Side-chain substitutions in a minibinder against an XkdN-like protein

The target was an XkdN-like protein from Bacillales.

Target sequence: MSKRLTVTDLLKEKEKYVMKDNVTEELYIERLDATITIQKPSRSLVLEAHGIEEEGGSDIFLIYNSVTEPNLKDAELQKAFDCKEPTDIVEKVFSPGEIVTIAQYGLSLAGYSDSVKRVKDLKN

Starting minibinder: DKIIRRLRAYLDGKSSLFSALKALKRFYEQGFSFDFLDDEEERERAEATSYAFYEGEPPDPEALAGEGARSLAAKLLRYLERKEAAQ

Backbone model:
């Protein structure tokens, strides 16, 4: 049985309960045998990505602006991969399936996940 | 049309949640009703989410959290497929 969250709980363990602006996750990319770091996208970033009409463009834009390691904005990297537009790097580094998965994890960090459930929907 | 394609892509794991959100927005833009959804709370969330994106406002992430988004996409897809088959 989950406990009821109280003011005392929040005061006692403030850092545990405060939603942090700089939330990150490490994701393992099997093809690359390496990890990347993605930062929690802001709500305004999610809206901006949603507004992109090009097929697959929303995912690419979100990844470009949310992955912090490797630094996809690095000028030497951009030049080495012959990027015409800054976001070109995303499709040059990641496969289509990886792009979908990474974007979905980014949206999950932004709060579009199963993190909240009605108490009556919980099972014993 | 693009609505069904987007819903299938999302549900098959070939596109992210963005595809479902764009499908909802387009469905709402065409003036269709979410009355096919039996659950009143789900109807209200679908309408609010579609309206928020249509108006260029960010939706509340908790309104779209979790199983709700996949369930809504699946129900909308089934509805549209039945409607198409009936024509």
């Amino acid at each position: 049985m989950s406990k009821r969250l109280t003011v005392t709980d929040l005061l006692k363990e403030k850092e545990k309960y405060v939603m942090k602006d700089n939330v990150t996750e490490e994701l393992y990319i099997e093809r690359l045998d390496a990890t990347i770091t993605i930062q929690k996208p802001s709500r305004s970033l999610v809206l901006e990505a949603h507004g992109i009409e090009e097929e697959g463009g929303s995912d690419i834009f979100l990844i470009y602006n949310s992955v912090t390691e490797p630094n996809l904005k690095d000028a030497e990297l951009q030049k080495a991969f012959d990027c015409k537009e800054p976001t070109d790097i995303v499709e040059k580094v990641f496969s289509p399936g990886e792009i979908v998965t990474i974007a979905q994890y980014g949206l999950s960090l932004a709060g579009y996940s199963d993190s909240v459930k009605r108490v009556k929907d919980l099972k014993n | 049309d693009k609505i069904i394609r987007r819903l299938r892509a999302y549900l098959d794991g070939k596109s992210s949640l963005f595809s479902a959100l764009k499908a909802l927005k387009r469905f709402y833009e065409q003036g269709f009703s979410f009355d096919f959804l039996d659950d009143e709370e789900e109807r209200e969330r679908a309408e609010a989410t579609s309206y928020a994106f249509y108006e260029g406002e960010p939706p509340d992430p908790e309104a779209l959290a979790g199983e709700g988004a996949r369930s809504l996409a699946a129900k909308l897809l089934r509805y549209l497929e039945r409607k198409e088959a009936a024509q």

All structures and outcomes here were computed, and no affinity was measured.

The first candidate, L21Y/K22I, was predicted to bind worse than the starting design and yielded no reliable pose. K22 had packed against target H50 and hydrogen-bonded to target S58 and the backbone of I52, whereas L21 only grazed H50. Isoleucine cannot make those side-chain bonds, a plausible cost, although the bulkier tyrosine may have contributed.

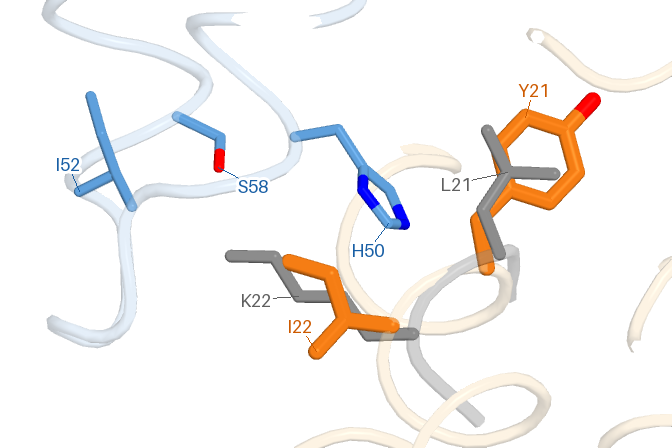
K22I and L21Y near target H50, I52 and S58, with old side chains gray, new ones orange and target residues blue. Here and below, any dashes link polar atoms that lie close in one sampled model; the text follows the consensus of the predictions, so the two can differ.

With F53L/E57R/P58F, the modelled interface improved, and this candidate became the incumbent. In a binder loop, P58 had rested on target R43 and L47; phenylalanine reached V46, L47, H50 and Y112, probably covering more nonpolar surface. Binder L53 kept the contact with H50 but gave up L47, and R57 remained peripheral. Salt bridges also formed from binder R6 and D60 to target E53 and R43, respectively. No single substitution could be credited.

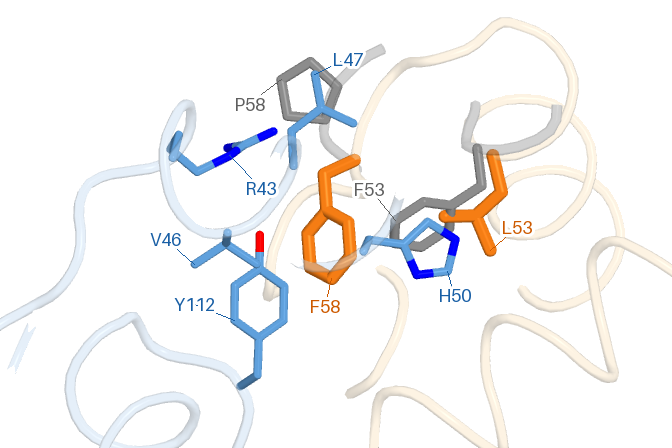
P58F and F53L beside target R43, V46, L47, H50 and Y112.

L17M left the prediction essentially unchanged and was not kept. At this position in the binder's second helix, methionine, like leucine, packed on target Y112 while its backbone hydrogen-bonded to Q104.

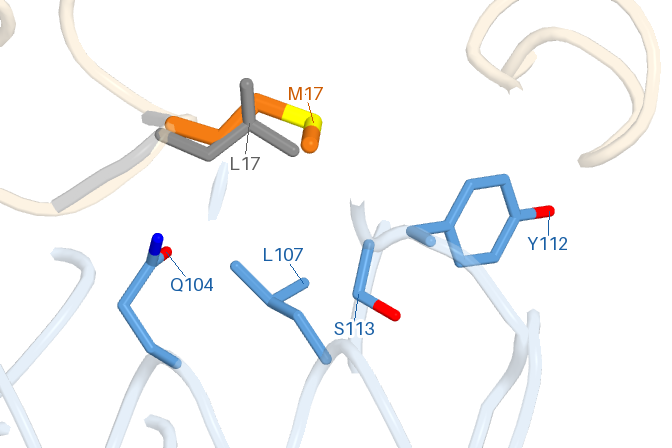
L17M with target Q104, L107, Y112 and S113.

K25H came out ahead in the prediction and was carried forward. The lysine, also in the second helix, had scarcely reached target H50, but histidine hydrogen-bonded to it. The shorter polar side chain seemed better placed for this partner, although the neighbouring loop also adjusted, with binder F58 exchanging target L47 and H50 for R43.

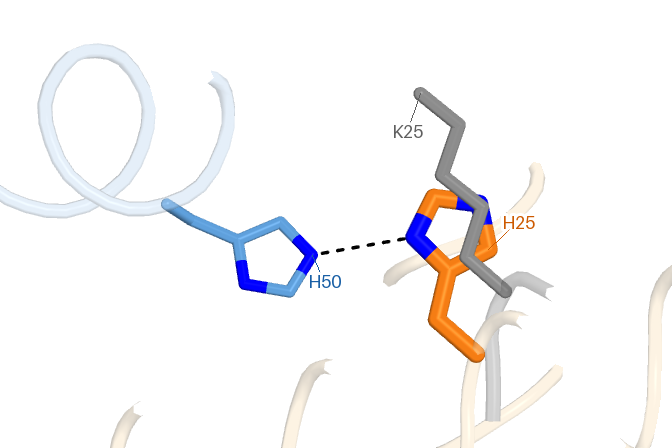
K25H next to target H50.

The modelled interaction weakened with S15V/A63L, and the incumbent stayed. Binder residue 15 only brushed target D59 and V100 in either form, and residue 63 had no steady partner. Binder P59 lost its packing on target Y112 while S16 gained a backbone bond to D59, leaving no clear explanation.

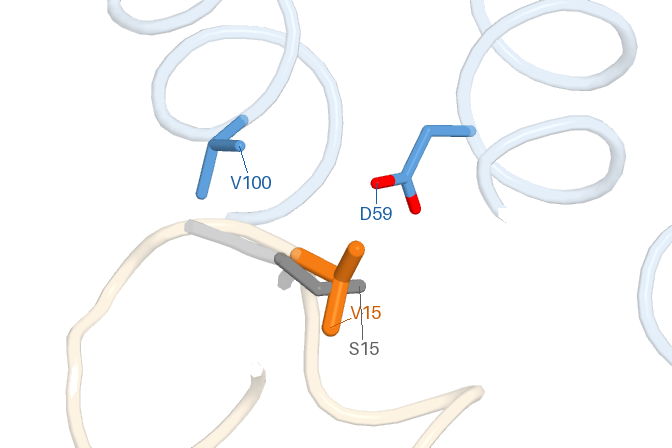
S15V near target D59 and V100.

R82E made no appreciable difference to predicted binding and was set aside. Neither side chain, in the binder's fourth helix, held a steady target contact, which probably explained why reversing the charge was tolerated.

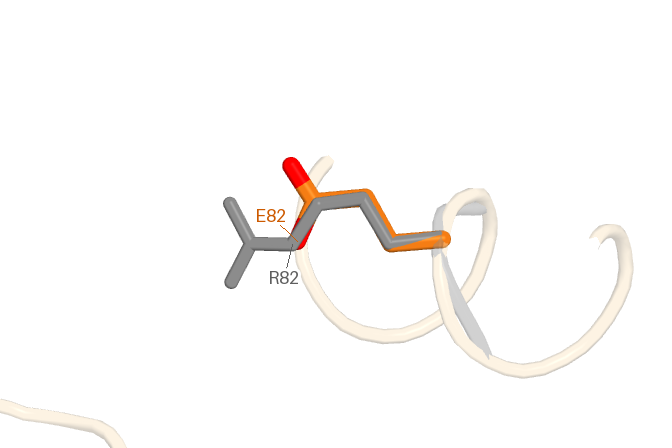
R82E, with the old binder overlaid on the new pose and no target residue close enough to draw.

D38P likewise drew level with the incumbent in the prediction and was not adopted. This binder loop position had no lasting target contact as aspartate or proline.

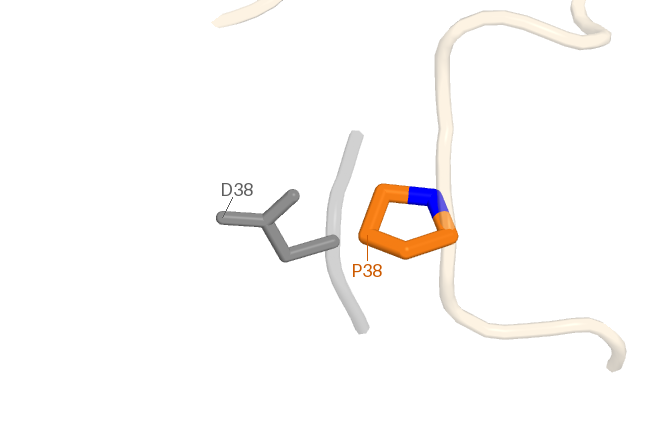
D38P, with no target residue near enough to be shown.

S16A/E41F/F58I was less likely to bind, by the model, and was dropped. Alanine lost the serine's side-chain hydrogen bond to target D59, though it bonded through its backbone and packed on A103 and Q104. F41 replaced salt bridges to target R118 and K120 with packing on R118. I58 added target V46 and L47, while binder P59 and L64 left Y112 and P61 moved onto it. The extra nonpolar contact may not have repaid the lost polar bonds.

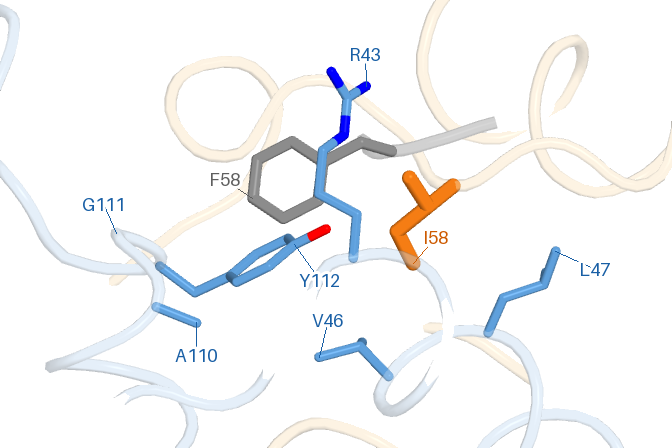
F58I among target R43, V46, L47, A110, G111 and Y112.

Under S15V/G68Q the modelled interface deteriorated sharply, so neither substitution was kept. V15 stayed at the margin, near target E55, G56, D59 and V100, and Q68 found no steady partner. Binder P59 and L64 lost target Y112, and F58 moved from R43 to L47. Since S15V had cost less alongside A63L, replacing G68 may have disturbed the nearby loop, but this was not tested alone.

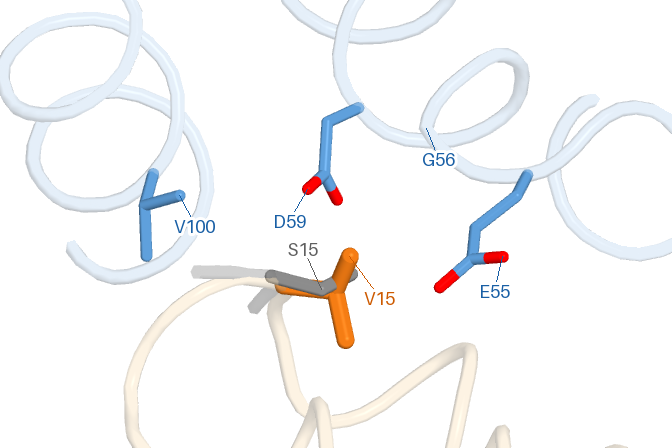
S15V beside target E55, G56, D59 and V100.

F18W/H25I fell far behind in the prediction, with no dependable pose, and was discarded. Binder F18 had nestled among target V46, A49, H50, S58, L62 and L107, a site possibly too tight for tryptophan. Isoleucine also removed the group with which H25 had bonded to H50, so either change could have been responsible.

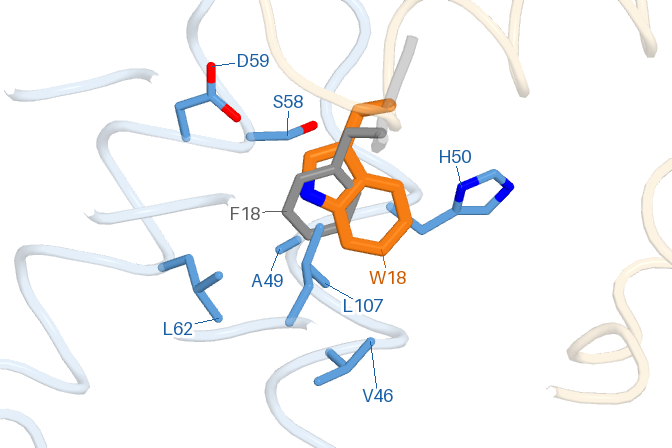
F18W amid target V46, A49, H50, S58, D59, L62 and L107.

L21I/P61A was predicted to bind worse and did not replace the incumbent. I21 packed more closely on target H50 than leucine had, but A61 largely lost the proline's contact with G111. Binder F58 and P59 released target R43 and Y112, and E62 approached the like-charged target D114. Proline's rigid ring may have been holding this loop in place.

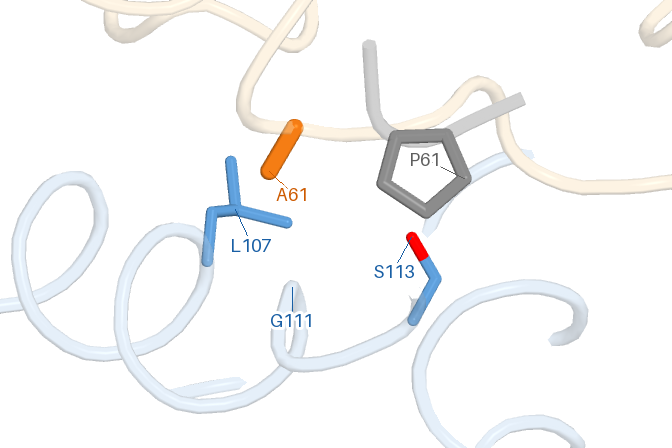
P61A near target L107, G111 and S113.

A65L alone made the modelled interaction much weaker, left no trustworthy pose and was rejected. The binder's loop alanine had only skimmed target D114. A larger nonpolar side chain may have crowded this acidic neighbour or distorted the loop.

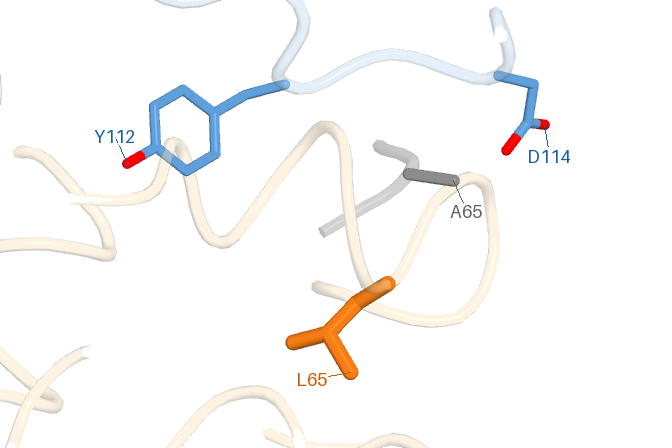
A65L near target Y112 and D114, with the variant overlaid on the earlier design's pose.

L17S/K22R/L53V was far less likely to bind, by the model, which could not place it with confidence; it was not retained. Serine removed the nonpolar bulk that had lain on target Y112, and valine shortened a side chain resting on H50. Arginine preserved the charge of K22, but perhaps not the geometry of its bonds to target I52 and S58. These effects could not be separated.

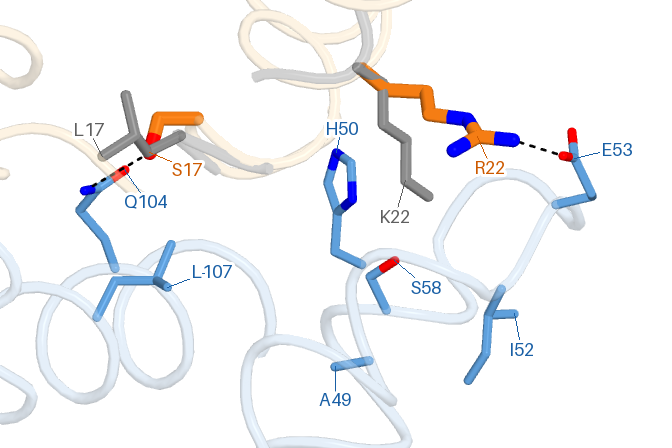
K22R and L17S with target A49, H50, I52, E53, S58, Q104 and L107.

Predicted binding also became much worse with R6E/G13F/L64W, which gave no credible pose and was abandoned. R6E put a negative charge where arginine had paired with target E53. The other substitutions added large rings to binder loops, where G13 had grazed target V100 and L64 had packed on Y112. Repulsion and crowding were both plausible.

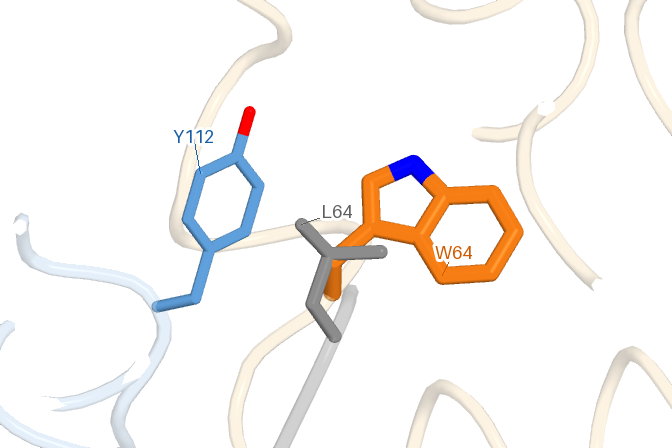
L64W beside target Y112.

R6Y/L17M/G66Q improved the modelled interface and became the incumbent. Tyrosine gave up the salt bridge to target E53, which was evidently dispensable. M17 lost the leucine's firmer contacts and lay lightly against target Q104 and L107, while Q66 just reached Q104 and S108. Binder S16 gained packing on target A103 and Q104 and a backbone bond to D59. That closer seating may have helped; L17M alone had been neutral.

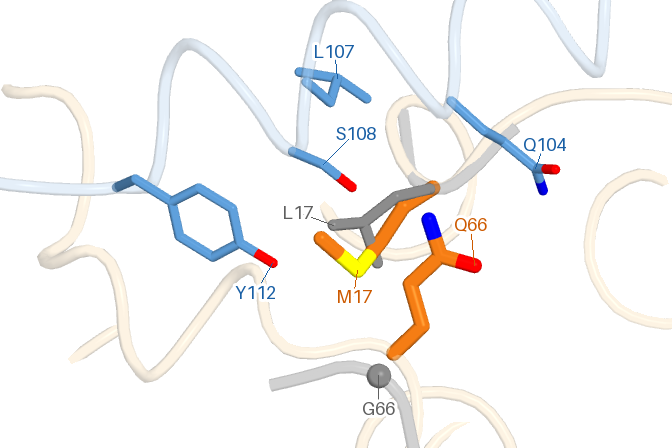
L17M and G66Q near target Q104, L107, S108 and Y112.

The modelled interaction grew stronger with S15T/S50A, and both were kept. T15 lightly touched target E55, G56, D59 and V100, and binder residue 50 had no steady partner before or after. The gains lay elsewhere, with binder A9 packing on target E55 and F58 on A110 and G111. Threonine retains a hydroxyl that valine lacks, but the contacts did not show whether this mattered.

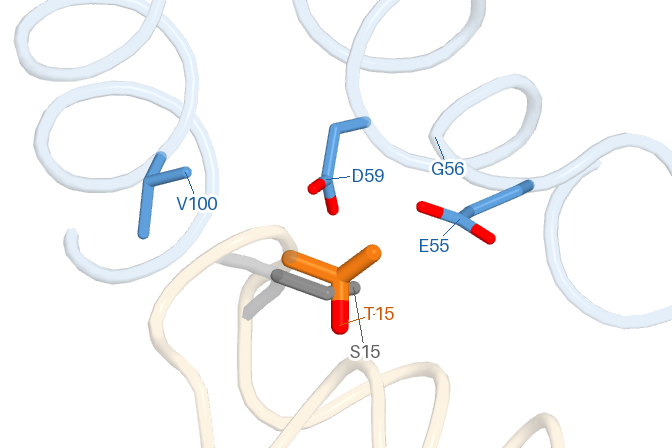
S15T beside target E55, G56, D59 and V100.

L53K/E62L came out far behind in the prediction, and the incumbent stood. Lysine lost the leucine's packing on target H50, and L62 lost the glutamate's faint contact with S108. The pose shifted, and binder F58 left target R43, A110 and G111. Losing nonpolar support at H50 was a reasonable but unproven cause.

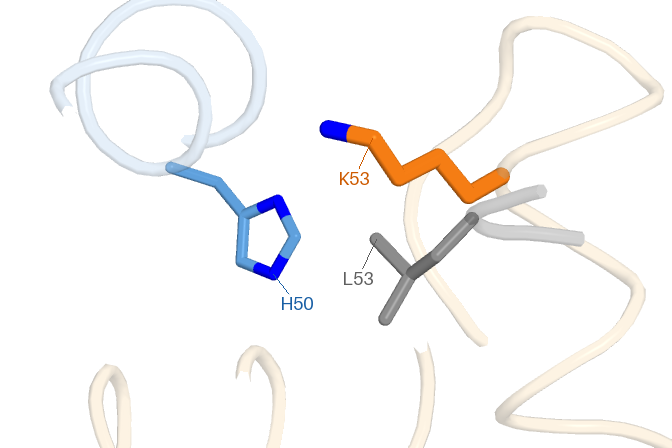
L53K near target H50, with the old binder overlaid on the new pose.

Y6W/K14R was predicted to bind better and was adopted. Binder K14 had only brushed target E55, D59 and V100, whereas arginine formed a salt bridge with E55, perhaps helped by its broad, charged head. W6, like tyrosine, barely met target E53. Binder P61 gained target Y112 as F58 lost G111. The salt bridge was the likeliest benefit, though it was not isolated.

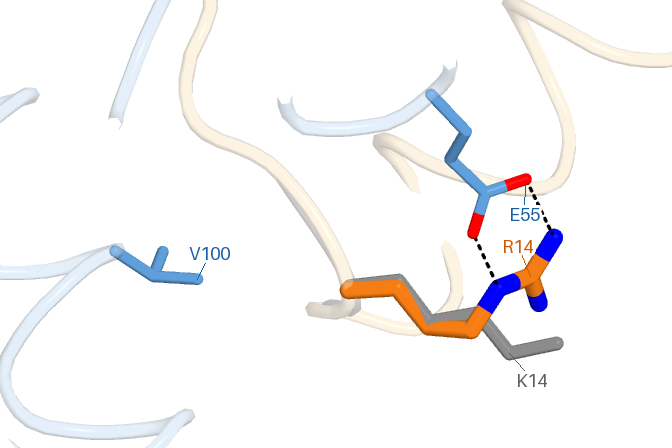
K14R with target E55 and V100.

This candidate was the best overall, with a confidently modelled interface and far better predicted binding than the start. It carried R6W/K14R/S15T/L17M/K25H/S50A/F53L/E57R/P58F/G66Q.

Final minibinder: DKIIRWLRAYLDGRTSMFSALKALHRFYEQGFSFDFLDDEEERERAEATAYALYEGRFPDPEALAQEGARSLAAKLLRYLERKEAAQ

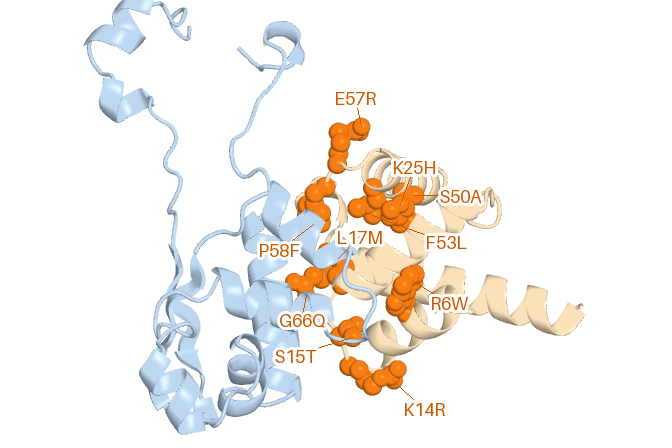
The final complex, with the target pale blue, the binder pale orange and side chains differing from the start as orange spheres.

The predictions favored a nonpolar centre with well-placed polar partners around it. Binder F18 filled the site lined by target V46, A49, L62 and L107, and F58 covered R43, V46 and L107. Target H50 took packing from binder F18, K22 and L53 and a hydrogen bond from H25, the only improvement traced to a single substitution. Lysine suited position 22, where it also bonded to target I52 and S58.

Toward the edges, the model favored basic side chains facing acidic ones, with binder R14 at target E55, and K2 and R26 at E53. It also favored a small hydroxyl-bearing residue at binder position 16 for target D59, methionine and glutamine at 17 and 66 against Q104, and proline at 61 against G111 and Y112.

The clearest change to avoid was leucine in place of binder A65. Candidates that enlarged F18, G13, L64 or G68, replaced K22, or put valine or lysine at position 53 also fared worse in the predictions, although always in combination with other substitutions. Changes at binder positions 38 and 82, away from the interface, offered no predicted gain.